# Reading an antibody interface on a yippee-like protein

## The starting design and how it sits

The target is a yippee-like protein from Ustilaginaceae, possibly a single domain of it: MSSVSSPASSSSSNWSSIPPSSSCAAPIVSMLDWLPESAPRYVCADCGTHLALQDELISKSFSGRDGKAYLFSSTLNTTLGAKEDRHLLTGIHTVCDLACKGCAKTLGWYYCKAWDSSQKYKEGKSIMEKVNLTKVNAW

The starting binder is an antibody Fv with these heavy and light chains: VH: QVQLKESGPGLVAPSQSLSITCTVSGFSLTDYYVNWVRQPPGKGLEWLGMIYNDGITRYNSALKSRLSISKDNSKSQVFLKMNSLHTDDTARYYCARLTRDSLDYWGQGTTLTVSS VL: DIQMTQSPASLSASVGETVTITCRASGNIKNSLAWYQQKQGKSPQLLVYYASKLADGVPSRFSGSGSGTQYSLKINSLQPEDFGSYYCQHHSRGIITFGGGTKLEIK

Here is the predicted structure of the unmutated complex.
Amino acid sequence: MSSVSSPASSSSSNWSSIPPSSSCAAPIVSMLDWLPESAPRYVCADCGTHLALQDELISKSFSGRDGKAYLFSSTLNTTLGAKEDRHLLTGIHTVCDLACKGCAKTLGWYYCKAWDSSQKYKEGKSIMEKVNLTKVNAW
Amino acid sequence: QVQLKESGPGLVAPSQSLSITCTVSGFSLTDYYVNWVRQPPGKGLEWLGMIYNDGITRYNSALKSRLSISKDNSKSQVFLKMNSLHTDDTARYYCARLTRDSLDYWGQGTTLTVSS
Amino acid sequence: DIQMTQSPASLSASVGETVTITCRASGNIKNSLAWYQQKQGKSPQLLVYYASKLADGVPSRFSGSGSGTQYSLKINSLQPEDFGSYYCQHHSRGIITFGGGTKLEIK
């Protein structure tokens, strides 16, 4: 089981590309967690915010609105929207929209509940659509 | 029943500050992002900024030095503050809810006139 | 920042005609585009999100299309209630950008 508890450490200072606002006391990027630069990861294709370790990827065999979607065991720097029930091909699921903390972009969804017992493995896991991700290798 | 409603002072002198309140109902500010947009008379829409469900804020870079957005989740209120007003700030000011990269519900707007 | 160029700036048409409004982005926006209708004196209302998906309650005579840098809103069989202003919108990097608008007037 991997943990995505990255502190706002000295490595986070290397990733700030957003200048601080004169009307705001703190830069927005200081409220984000960062993975080590040596860690293979997925980042937001739109803003570069670190979203998941590559090791958290469970499956590439899902579908989203614009093509492929990837299932992750955990994410960081994301927020959840309101719960919704959706009628999917595999049955009713309760999901939340998943958004990037860095730029508010909707990335995919989080599975709160799967009503079919065969689909319970999805619970507590996140879908992020491939179009919203950039893969960053450590090498 | 999603609703947003803006309230503000209506008329303000140049160089003063603006404070507008957006009161929301039918959804929780801990679940949705709220945006501020203005429209000068006879002109198009201009985005001012947003506040995330967790309180992170983003601003239009051209106006960032004069803007502040905050909220009170328990009162279902979002606040826009703008300093150092100019007559060019005369506009209708809207709050709107962000869902799936778009603004699905808008308030009715409140008119601000900046005039001596 | 992505710039959104909307055309035409104004358009006159008769009831029953089909009209098309376009929005061009300065870079690939990957279908992250919305369309709004604003009737005189009223708030904007969402018509289309994700380039082609109709918002709830929007008549099927409205449709959005496009990809990459070029997107369109089409209104088939124009009705009297369709006159007003139309805006496209993109969201990127925490920034929302509107097109300049298209005023649709009755001929």

Residues are numbered sequentially along each chain. All structures and binding effects here are computed predictions; none comes from a laboratory measurement.

Both chains meet the target loop running from K101 to T106. The heavy chain also reaches target I28 and M31, the stretch from T79 to E84, and D97. The light chain lies against target D46, R65 and V131. Each variant is built on, and compared with, the best design so far, called the parent.

## The light-chain loops

What is the predicted effect of light-chain I95T on binding?

Result: Positive. Neither isoleucine nor the smaller, polar threonine makes steady target contact from this CDR-L3 position, so the contacts do not explain the gain. I95T is carried forward.

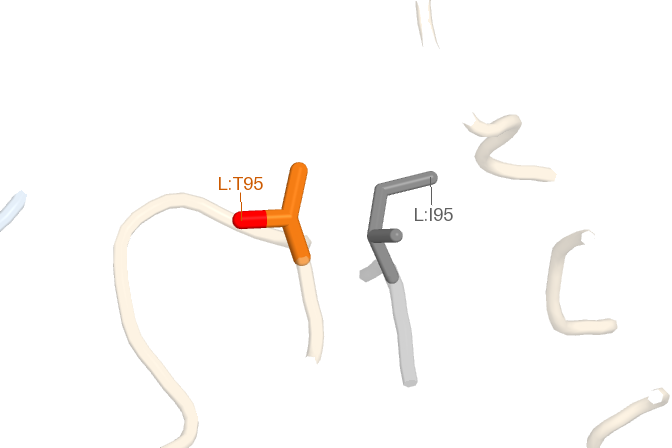
Light-chain I95T has no target residue near enough to draw; close-ups show the old side chain in gray, the new in orange and target residues in blue. Here and below, any dashes link polar atoms that lie close in one sampled model; some don't hold up in repeat predictions, and the text doesn't count them.

Is the light-chain Y50L variant predicted to outperform the parent?

Result: No, it underperforms by a wide margin. In CDR-L2, the tyrosine rests against target R65 and D66 and hydrogen-bonds to D66. Leucine cannot make that bond, which may matter in this parent, and the variant has no reliably predicted placement.

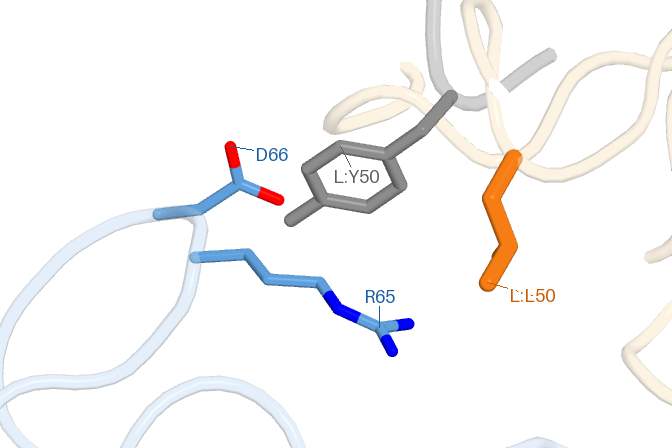
Light-chain Y50L with target R65 and D66.

## Charged positions in CDR-H2, CDR-H3 and CDR-L3

Would you expect heavy-chain R58E+R100F to help the binder engage the target?

Result: No, it should hinder engagement severely, and the binding position becomes uncertain. R58 in CDR-H2 hydrogen-bonds to the backbone of target G102, while R100 in CDR-H3 forms salt bridges with target E84 and D97. Neither replacement can reproduce those interactions, but the pairing hides what each costs.

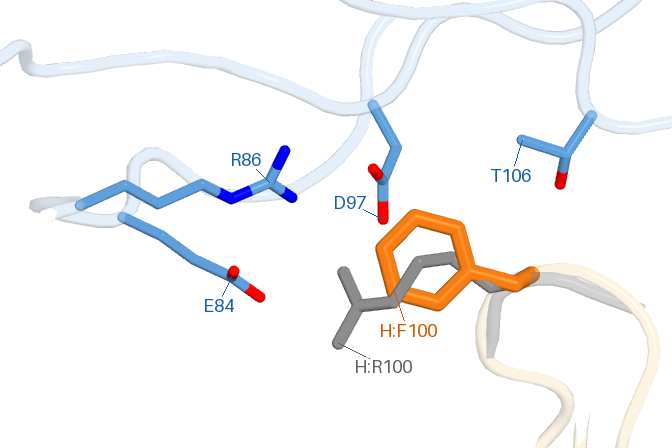
Heavy-chain R100F, overlaid on the parent's pose, with target E84, R86, D97 and T106.

Does heavy-chain R100I damage predicted binding?

Result: It does, badly, leaving no dependable pose. Isoleucine is short, branched and uncharged, so it cannot bridge to target E84 and D97. Those salt bridges apparently outweigh any repulsion between the arginine and nearby target R86.

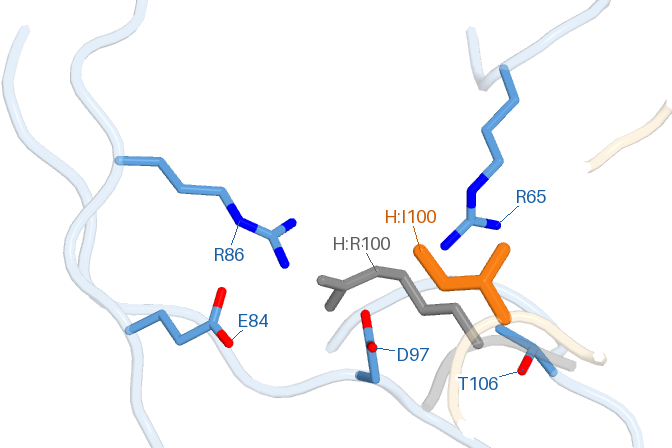
Heavy-chain R100I with target R65, E84, R86, D97 and T106.

How would predicted binding shift with heavy-chain D101R + light-chain H90F?

Result: It would likely weaken sharply, with no trustworthy placement. D101 in CDR-H3 lies against target K105 and hydrogen-bonds to the backbone of T106, so arginine would set a positive charge beside a lysine. H90 in CDR-L3 has no steady target contact, but changing it could disturb the loop. Either mutation may be responsible.

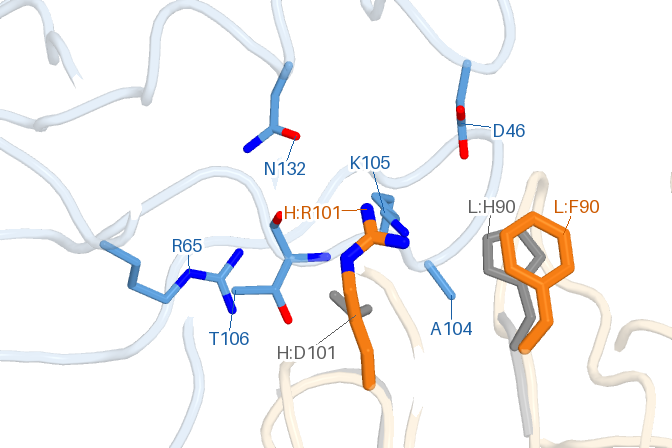
Heavy-chain D101R + light-chain H90F, overlaid on the parent's pose, with target residues including D46, K105 and T106.

How does light-chain R93K affect predicted binding?

Result: Neutral. Like arginine, lysine at this CDR-L3 position lies against target D46 and hydrogen-bonds to it through the binder's backbone. A further bond to the backbone of D46 disappears at no evident cost. The parent keeps R93.

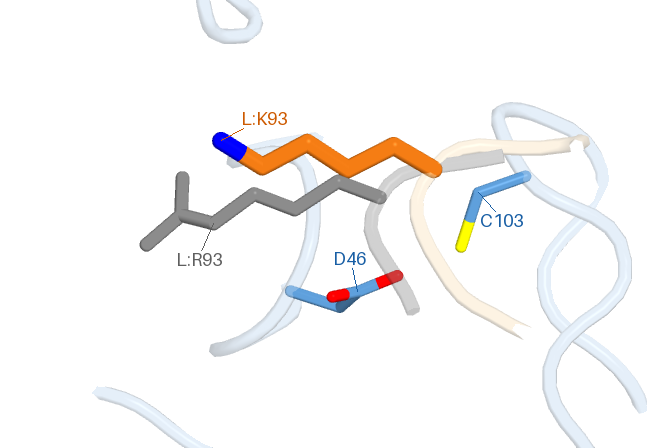
Light-chain R93K with target D46 and C103.

Is it fair to say that heavy-chain D54S beats the parent in predicted binding?

Result: No, it falls far short, and its pose is unresolved. In this parent, D54 of CDR-H2 only grazes target T79 and K101, too little to explain such a loss. Its salt bridge to K101 in the starting design suggests that the negative charge may still matter.

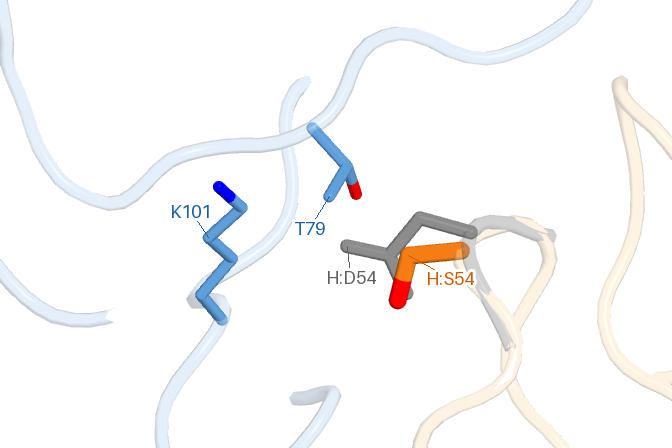
Heavy-chain D54S, overlaid on the parent's pose, with target T79 and K101.

Should light-chain R93T be expected to help engagement?

Result: No, it should hinder it greatly, and the binder cannot be placed with confidence. Since lysine is tolerated here and threonine is not, acidic target D46 seems to favor a long, positive neighbor. Threonine's branching might also strain the backbone that bonds to D46.

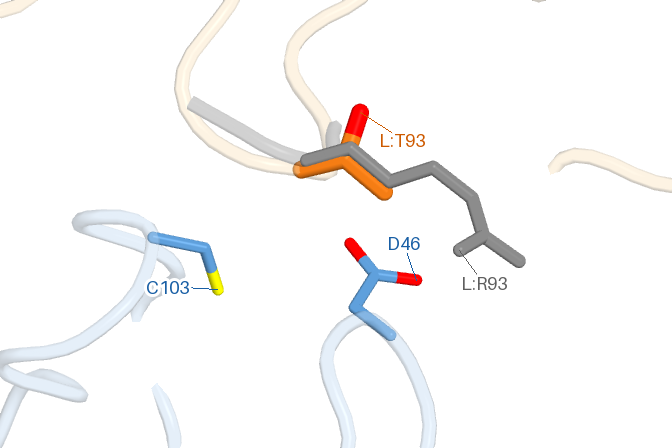
Light-chain R93T, overlaid on the parent's pose, with target D46 and C103.

Does heavy-chain R58Y+R100Y harm modelled binding?

Result: It does; binding suffers heavily and no convincing pose emerges. Tyrosine can donate a hydrogen bond, but cannot replace the salt bridges from R100 to target E84 and D97. That loss could be enough, so this says little about tyrosine at position 58, beside target G102.

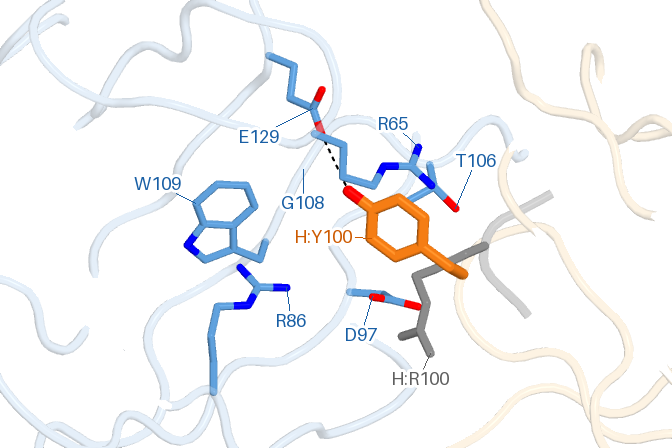
Heavy-chain R100Y with target residues including R65, R86, D97 and T106.

## Contacts near target R65, A82 and C103

How would predicted binding shift if the binder took on heavy-chain R58F + light-chain Y50L?

Result: It would probably strengthen. Heavy-chain F58 trades arginine's hydrogen bond for packing against target G102 and C103, where glycine leaves room for a flat ring. Light-chain L50 keeps contact with target R65 but loses D66.

The binder also shifts. Heavy-chain Y52 gives up target K101 and its bond to the A104 backbone, instead meeting T79 and bonding to the L80 backbone. Heavy-chain Y33 loses its bond to target T79, and heavy-chain R100 nears the like-charged target R65.

Y50L alone fared far worse, so its effect seems to depend on F58 or the new pose. R58F is not tested alone, and both mutations are carried forward.

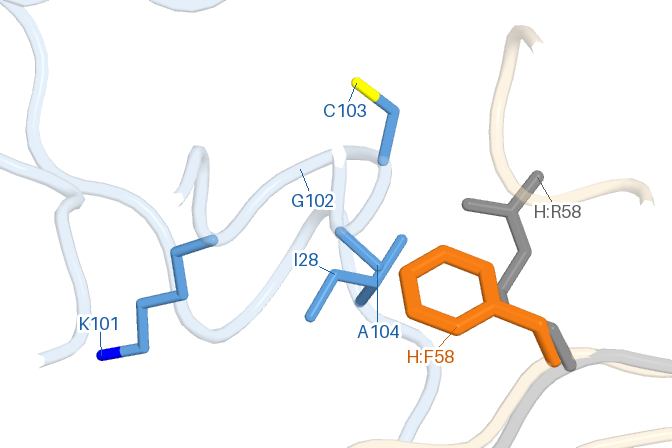
Heavy-chain R58F with target I28, K101, G102, C103 and A104.

What is the predicted effect of heavy-chain D31P+F58S?

Result: Strongly negative. Proline in CDR-H1 keeps the aspartate's contacts with target G81 and A82, while S58 loses steady contact with G102 and C103. The pose moves: heavy-chain Y33 regains target T79, heavy-chain Y52 swaps T79 and L80 for C103 and A104, and heavy-chain I56 leaves target K101. Losing the ring is a plausible cause, but proline's rigidity could also contribute.

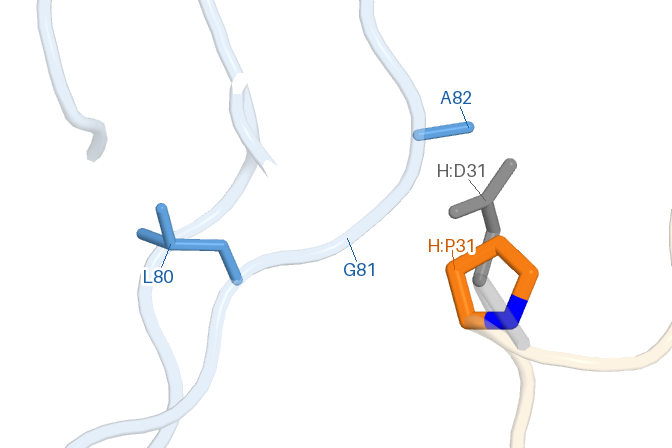
Heavy-chain D31P with target L80, G81 and A82.

Is heavy-chain D31S predicted to outperform the parent?

Result: Yes, it does better. Serine touches the same target residues, G81 and A82, which offer no charge for aspartate to pair with. A smaller, neutral side chain may settle there more easily. The pose also adjusts, bringing light-chain L50 against target D66. D31S is carried forward.

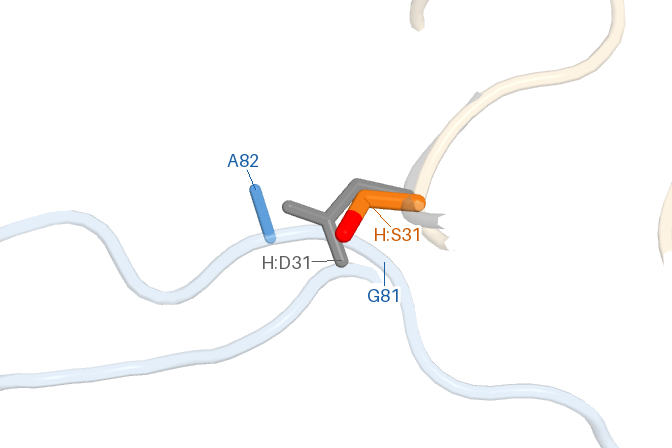
Heavy-chain D31S, with the parent overlaid on the variant's pose, beside target G81 and A82.

Would you expect light-chain G94D to help the binder engage?

Result: No, it should be a major hindrance, with the pose left in doubt. This CDR-L3 glycine makes a backbone-to-backbone hydrogen bond with target C103. Aspartate may crowd that close approach or disfavor the loop shape it requires.

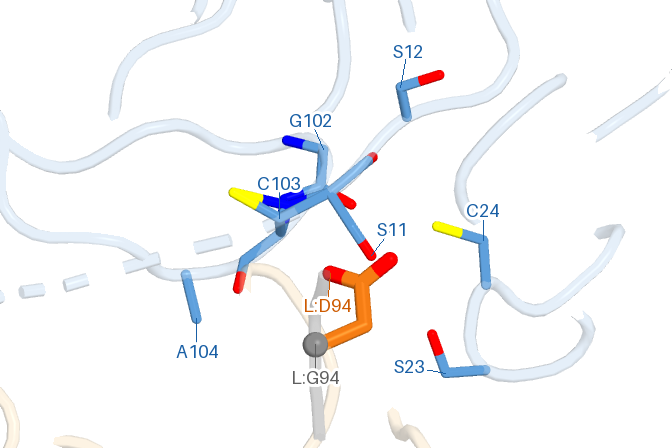
Light-chain G94D, overlaid on the parent's pose, with target residues including G102, C103 and A104.

## CDR-H1 and CDR-H3

Does heavy-chain Y32S damage predicted binding?

Result: It does, severely, and no reliable placement remains. The tyrosine ring in CDR-H1 rests on target A82. Serine keeps a hydroxyl but is probably too short to cover the alanine.

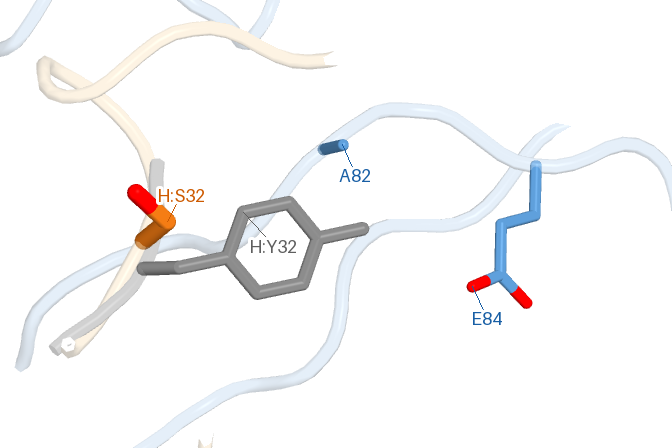
Heavy-chain Y32S with target A82 and E84.

How would modelled binding respond to heavy-chain D101Y?

Result: It would likely weaken a great deal, with no well-defined pose. In this parent, D101 fits against target K105 and T106, forming a salt bridge with the first and a hydrogen bond to the backbone of the second. Bulky, neutral tyrosine suits neither role. This single mutation supports a need for a small acidic residue here.

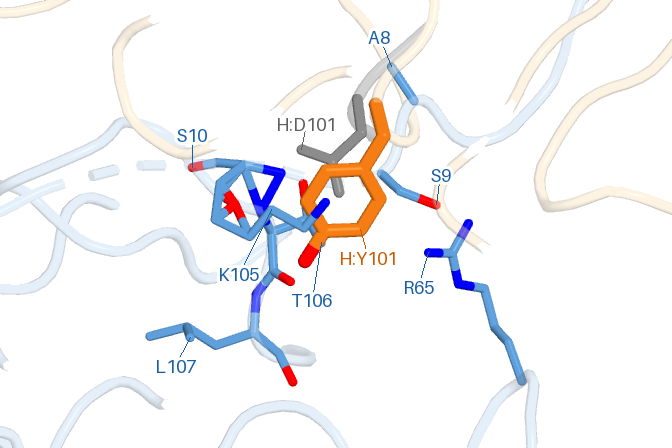
Heavy-chain D101Y, overlaid on the parent's pose, with target residues including R65, K105 and T106.

What effect is heavy-chain R100F predicted to have on its own?

Result: A large negative one, leaving the placement uncertain. R100 now touches target R65, D97 and T106 and still bridges to E84 and D97. Phenylalanine would remove any repulsion from target R65 and R86, but also both salt bridges. As with isoleucine, hydrophobic bulk seems a poor substitute for charge.

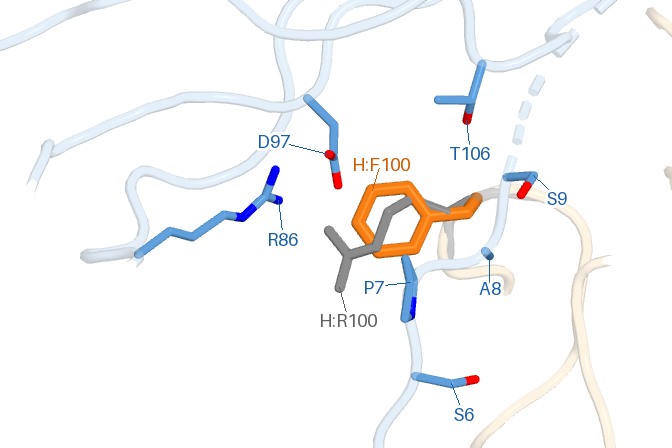
Heavy-chain R100F, overlaid on the parent's pose, with target residues including R86, D97 and T106.

Does the heavy-chain Y32I variant surpass the parent in predicted binding?

Result: No, it trails far behind. Isoleucine makes no steady target contact where tyrosine met A82. As the pose shifts, heavy-chain S31 also loses target A82 and light-chain L50 loses target D66. Taken with Y32S, this suggests that the ring's reach and shape matter, and that neither a hydroxyl nor hydrophobicity is enough.

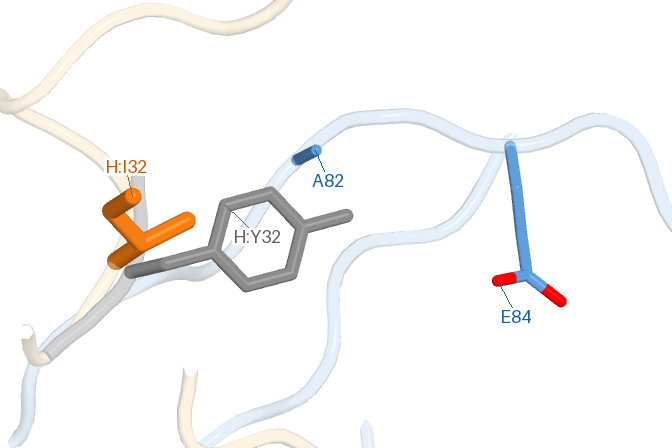
Heavy-chain Y32I with target A82 and E84.

## What this target wants from a binder

The best design carries heavy-chain D31S+R58F and light-chain Y50L+I95T: VH: QVQLKESGPGLVAPSQSLSITCTVSGFSLTSYYVNWVRQPPGKGLEWLGMIYNDGITFYNSALKSRLSISKDNSKSQVFLKMNSLHTDDTARYYCARLTRDSLDYWGQGTTLTVSS VL: DIQMTQSPASLSASVGETVTITCRASGNIKNSLAWYQQKQGKSPQLLVYLASKLADGVPSRFSGSGSGTQYSLKINSLQPEDFGSYYCQHHSRGTITFGGGTKLEIK

It is predicted to bind far better than the starting design, and its interface is modelled with confidence.

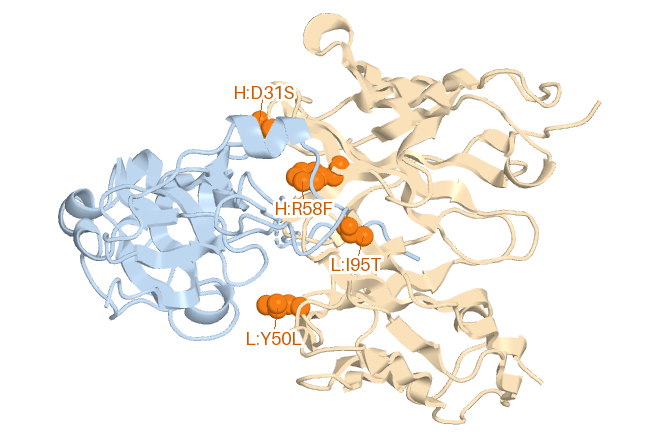
The whole final complex, with the target in pale blue, the binder in pale orange and side chains that differ from the start as orange spheres.

The predictions favor matched charges: heavy-chain R100 facing target E84 and D97, heavy-chain D101 beside target K105, and arginine or lysine at light-chain 93 against target D46. They also favor keeping heavy-chain D54, despite its slight contact.

Against the target's small residues, they favor rings: heavy-chain Y32 on A82 and, in combination with light-chain L50, heavy-chain F58 on G102 and C103. Small side chains suit two other positions, serine at heavy-chain 31 and glycine at light-chain 94. Threonine is preferred to isoleucine at light-chain 95, for reasons the contacts leave open. Heavy-chain Y33, Y52 and I56 and light-chain H91 also line the interface, but their alternatives are untested.

The predictions argue against neutralizing the paired charges, shrinking heavy-chain Y32 or putting aspartate at light-chain 94. They also caution against judging a mutation in only one setting, since light-chain Y50L is harmful alone yet belongs to the best design.